# Side-chain requirements of a minibinder against a TerB family protein

The target was a TerB family tellurite resistance protein from Cyanobacteriota, or possibly one domain of it: MSSPTSQPGCPITNLVSQCIQARVITQAQYQELTTLVLADGTVDESERKQVNRLFDAIQVGRVKIAG

The starting design was an 85-residue minibinder: MSKKRLREIIRTLERAAEYNRRGESNRAIERVLDEALEIAKDDKAFYKLFKLRVDNMKGKLRMGPERFKLAVDNALEILRVRLAQ

The site was largely helical, combining a nonpolar surface (target Y30, L33, V37, L38, V51, F55 and I58) with a polar patch (N52, D56 and Q59), the loop residue G41 and the strand residue I65. The binder faced it with helices 3 and 4. Each variant was made from, and compared with, the best design up to that point, termed the parent. All structures and outcomes described here were computed, and none was measured experimentally.

## The nonpolar surface and the rim along helix 4

The K48M variant was predicted to bind far more weakly than the starting design. Binder K48, in helix 3, had rested against target V37 and hydrogen-bonded to the backbone of V37, D40 and G41. Methionine cannot donate such bonds, which may have mattered in this parent, but the variant could not be placed reliably on the target.

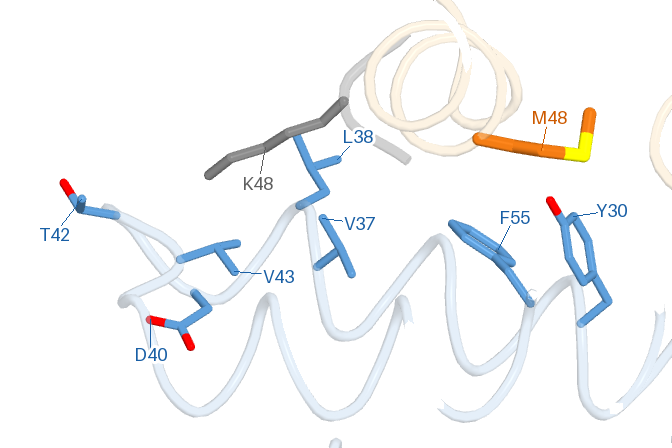
K48M overlaid on the parent's pose, with the old side chain in gray, the new one in orange and target residues, including V37, L38 and D40, in blue. These views use one predicted model apiece and draw its polar contacts as dashes; the discussion ignores those that don't recur across predictions.

For I78V/R82N, in helix 4, the predicted effect was strongly negative. Binder I78 had lain against target Y30 and I65, with a backbone hydrogen bond to Q27, whereas R82 had only grazed Q27. No dependable complex emerged. The shorter valine may have underfilled the contact, although the two substitutions could not be separated.

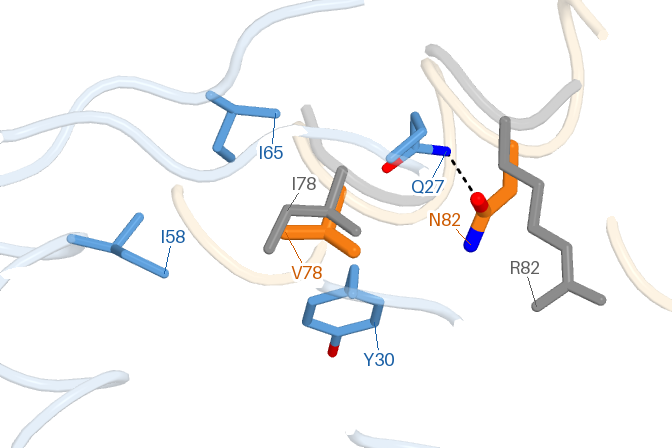
I78V/R82N with target Q27, Y30, I58 and I65.

L70R was expected to give a much weaker binder. The leucine, in helix 4, had made only marginal contact with target Q59, yet with arginine there the binding mode became uncertain. So slight a contact did not explain so large a loss.

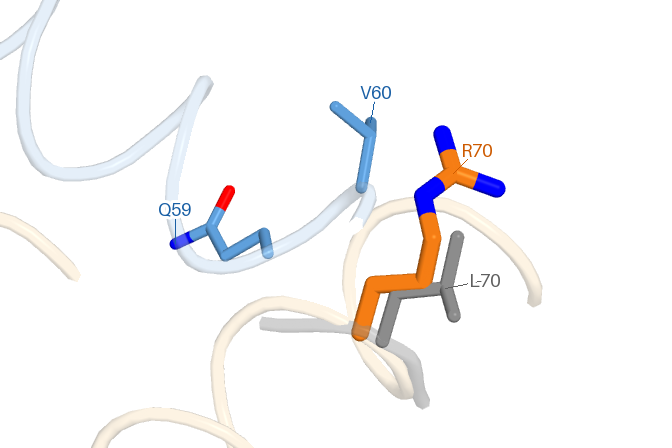
L70R on the parent's pose, beside target Q59 and V60.

The L49P/L70M variant was predicted to bind far worse. Binder L49 had packed helix 3 against target Y30, L33 and T34, while L70 was peripheral, and no convincing arrangement was found after their replacement. Proline both removes nonpolar bulk and disrupts helical hydrogen bonding, making it the likelier cause, though it was not examined alone.

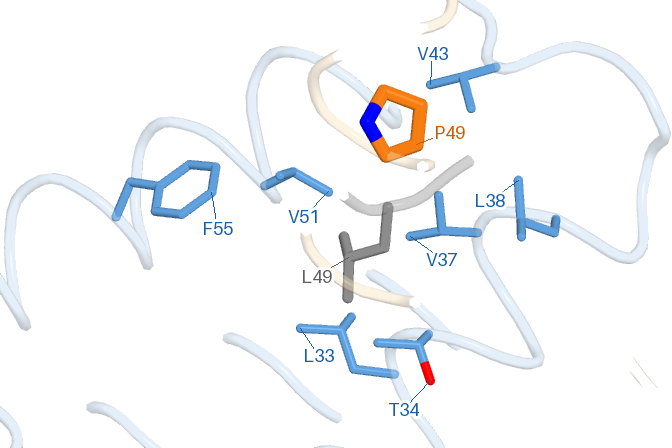
L49P among target residues including L33, T34, V37 and F55.

V81K had a large negative predicted effect. Near the end of helix 4, the valine had leaned on target Q27; the lysine variant had no well-defined position on the target. A long, charged side chain may have been hard to accommodate where a compact nonpolar one had sat.

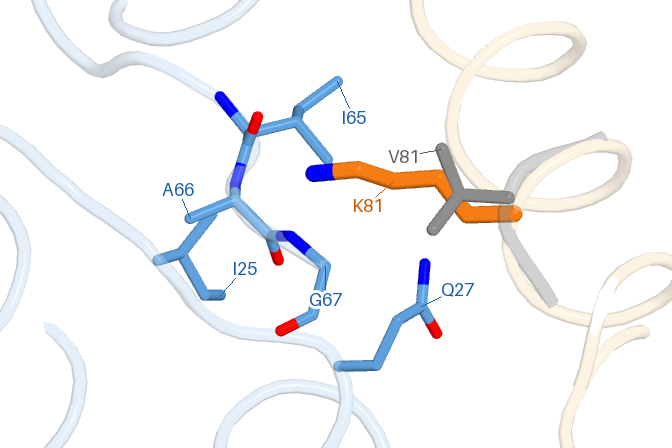
V81K on the parent's pose, near target I25, Q27 and I65.

With A45G, the design was predicted to bind more tightly, and it became the parent. Glycine, like alanine, only brushed target T34 and L38 from helix 3. The new contacts appeared in helix 4, where binder R67 formed a salt bridge with target D56 and a hydrogen bond to Q59. Removing the methyl group perhaps let the binder settle differently across the site.

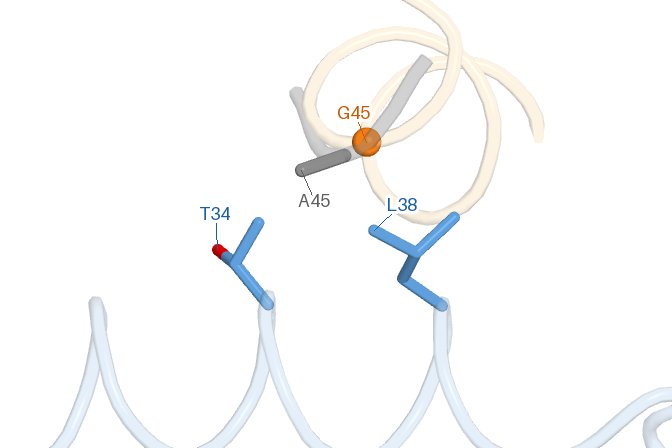
A45G beside target T34 and L38.

## The polar patch and the edges of the site

K60L/E77L was expected to be a far weaker binder than the A45G parent. Binder K60, in helix 3, had formed a salt bridge with target D56, and E77, in helix 4, had lain against target I65. The variant gave no trustworthy pose. Leucine cannot maintain the ion pair, a plausible cost, but either substitution could have contributed.

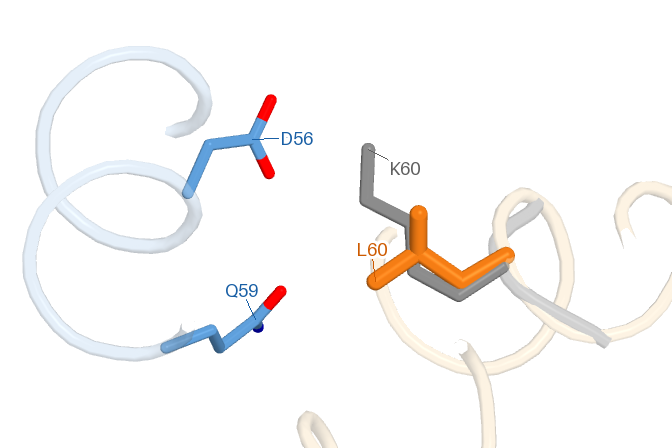
K60L on the parent's pose, with target D56 and Q59.

The predicted effect of E77W was also strongly negative. Although tryptophan might seem a good partner for target I65, which the glutamate had contacted, no reliable complex was obtained. Since both nonpolar replacements occurred in poor variants, this position may have favored a polar or charged side chain.

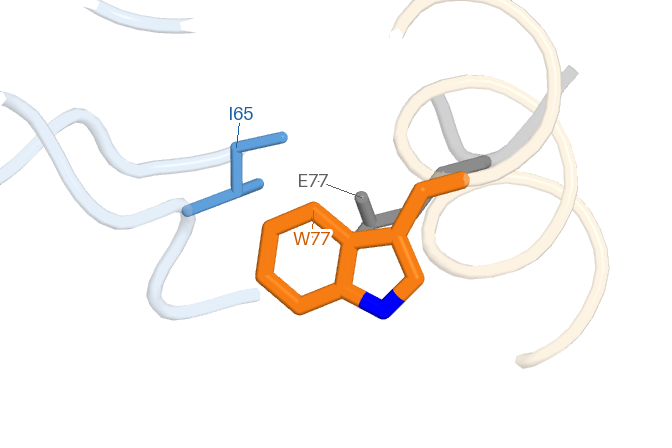
E77W next to target I65.

N56D, in helix 3, was predicted to bind much more weakly. Binder N56 had hydrogen-bonded to target N52, D56 and Q59 while touching F55. Aspartate kept the F55 contact but lost the hydrogen bonds, and binder R67 lost its links to target D56 and Q59. The probable cause was the exchange of a neutral amide, able to donate hydrogen bonds, for a negative charge close to that of target D56.

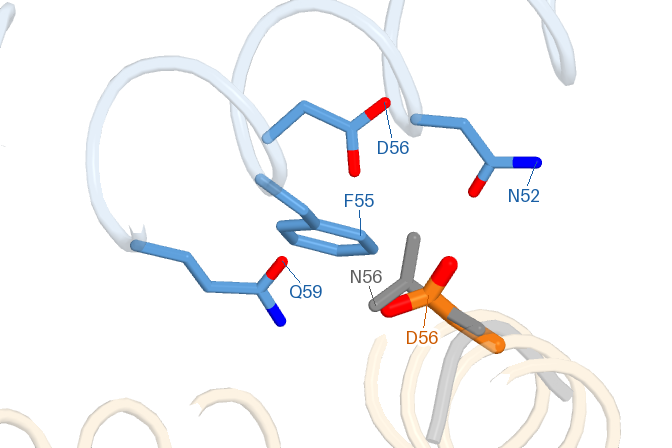
Binder N56D with target N52, F55, D56 and Q59.

The I78T/Q85Y variant was predicted to bind far worse. Binder T78 still met target Y30 but no longer reached I65, and Y85, at the C terminus, made no lasting contact where glutamine had skimmed target Q27. The hydrogen bond from binder R53 to target Y30 and the polar contacts of R67 also disappeared. Together with I78V/R82N, this suggested a need for isoleucine's nonpolar bulk, although neither variant isolated position 78.

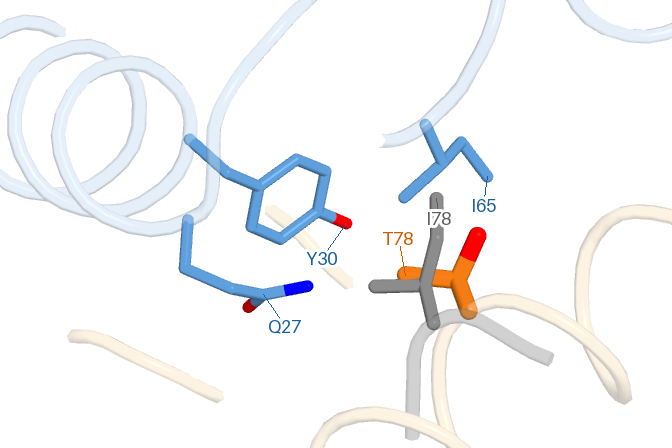
I78T with target Q27, Y30 and I65.

N74M was expected to yield a much weaker binder. The asparagine, in helix 4, had fitted against target I58 and Q59, and the variant could not be positioned with confidence. Methionine may have been too long for the space between the helices.

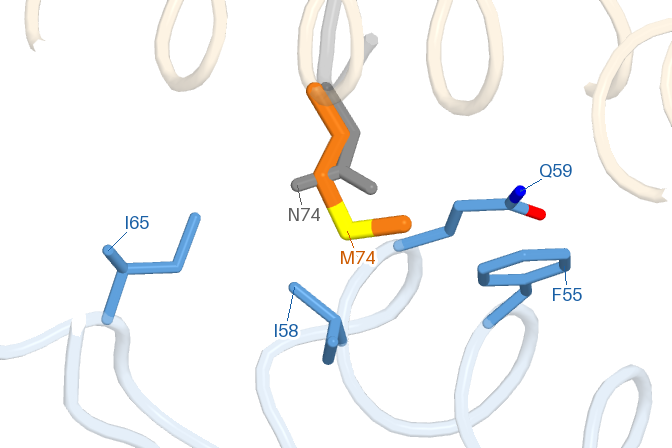
N74M on the parent's pose, with target F55, I58, Q59 and I65.

For F46T, in helix 3, the predicted effect was negative, though less severe. Threonine packed against target T34, which phenylalanine had scarcely reached, but binder R67 lost its salt bridge to target D56 and its hydrogen bond to Q59. The local contact did not account for the decline; a shift in the binder's seating might have.

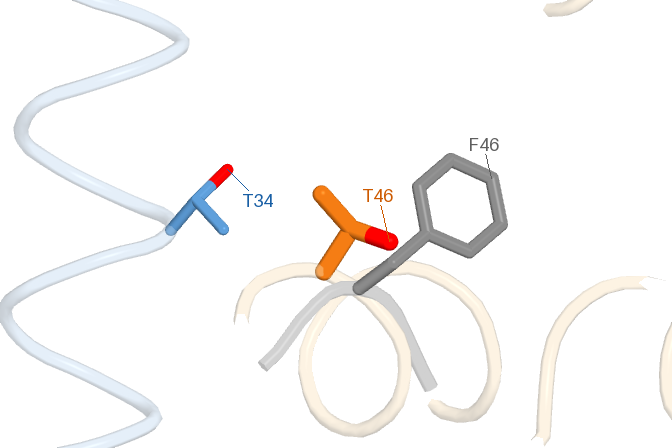
F46T beside target T34.

The K60N variant was predicted to bind far more weakly. Asparagine, shorter than lysine and uncharged, could not replace the salt bridge to target D56, and no credible binding mode remained. This single substitution supported the inference from K60L/E77L that the positive charge mattered here.

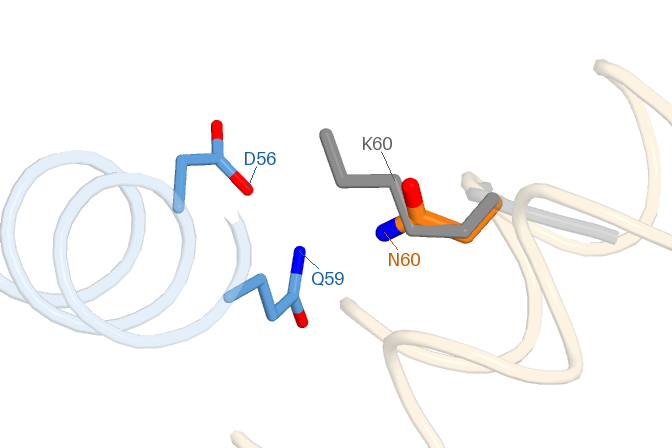
K60N with target D56 and Q59.

## The surface around target F55 and V37

R53N was predicted to bind better and was carried forward alongside A45G. In helix 3, binder R53 had hydrogen-bonded to target Y30 and rested on F55; asparagine retained only the F55 contact. Binder R67 also lost its bonds to target D56 and Q59, so these were evidently not required for a favorable prediction. The contacts did not explain the gain, though a smaller side chain may have eased crowding.

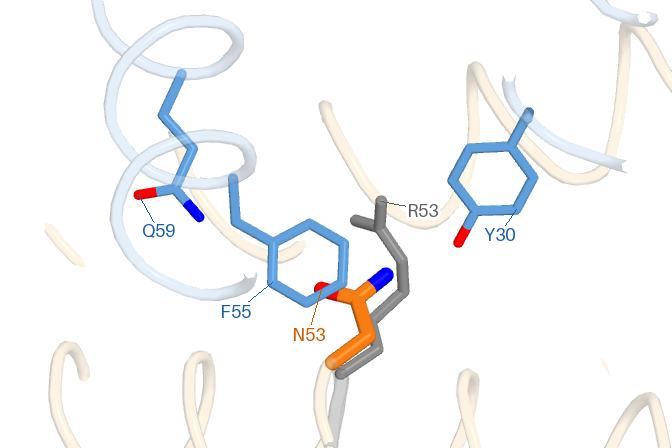
R53N with target Y30, F55 and Q59.

K48M/N74A was expected to be a stronger binder than A45G/R53N, and it replaced that design as the parent. Binder M48 gave up lysine's hydrogen bonds to the target backbone at V37 and G41 and instead lay along V37, L38 and G41. Binder A74 preserved the contacts with target I58 and Q59. Elsewhere, binder R67 packed against and hydrogen-bonded to target Q59, and V81 reached target I65.

Alanine may have allowed helix 4 to approach more closely, while methionine suited the nonpolar target V37 and L38. Neither could be credited alone. Because K48M by itself had been strongly unfavorable in the starting design, its effect probably depended on the accompanying substitutions or was outweighed by N74A.

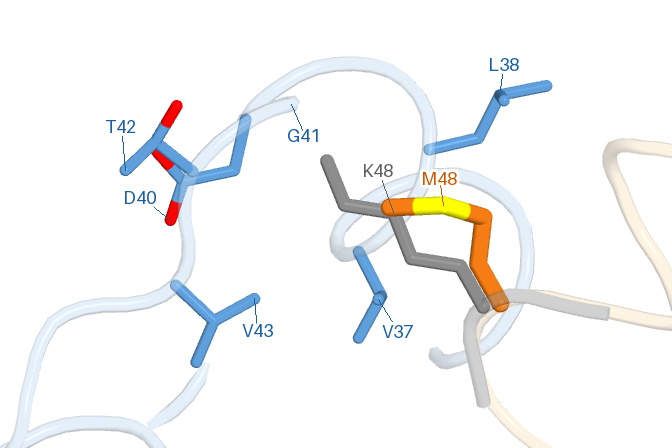
K48M among target residues including V37, L38, D40 and G41.

The predicted effect of N53Y/R67T was strongly negative. Binder N53 had contacted target F55, and R67 had engaged target Q59; with both replaced, the complex was no longer well defined. Tyrosine may have crowded F55, and threonine was probably too short to reach Q59, but their contributions were unresolved.

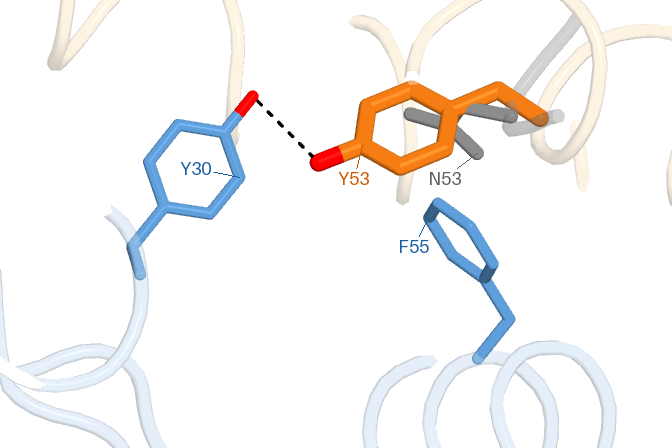
N53Y with target Y30 and F55.

N56F was predicted to bind worse than the parent. The ring packed against target N52, F55, D56 and Q59 but could not reproduce the amide's hydrogen bonds. Target Q59 gained contact with binder L70 and a backbone hydrogen bond with A71, while losing R67, and binder L49 parted from target F55. Added packing apparently did not compensate for the lost polar pairing.

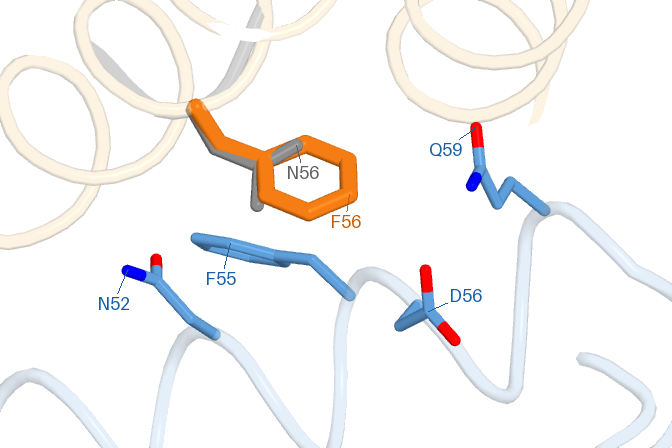
Binder N56F with target N52, F55, D56 and Q59.

## The interface as a whole

The best design was A45G/K48M/R53N/N74A, which had a confidently modelled interface and was predicted to bind far more tightly than the start: MSKKRLREIIRTLERAAEYNRRGESNRAIERVLDEALEIAKDDKGFYMLFKLNVDNMKGKLRMGPERFKLAVDAALEILRVRLAQ

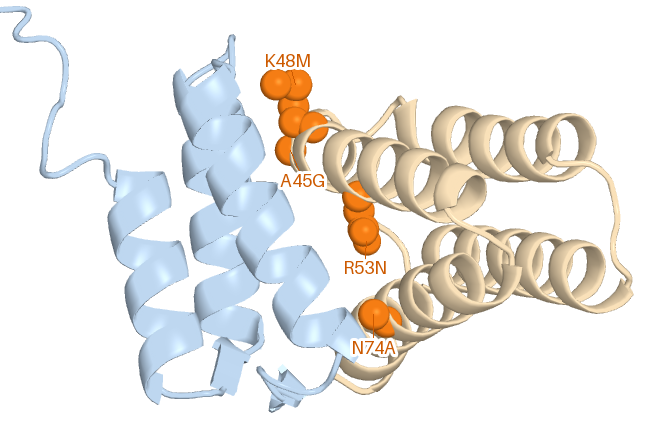
The final complex, with the target in pale blue, the binder in pale orange and the side chains that differ from the start as orange spheres.

On binder helix 3, the predictions favored nonpolar side chains over the target surface around V37 and F55, supplied by M48, L49 and the unvaried L52, followed by precise polar partners. These were a neutral amide at position 56, facing target N52, D56 and Q59, and a positive charge at position 60, opposite target D56. Glycine was preferred to alanine at 45, phenylalanine to threonine at 46, and asparagine to arginine at 53. Methionine at 48 was favored only in the company of G45, N53 and A74.

On helix 4, the favored combination was a small residue at 74 against target I58 and Q59, isoleucine at 78 spanning target Y30 and I65, valine at 81, and retention of R67 and E77. The predictions argued against an acidic or aromatic residue at binder position 56, loss of the charge at 60, proline at 49, bulky replacements at 74 and 77, and new positive charges at 70 and 81.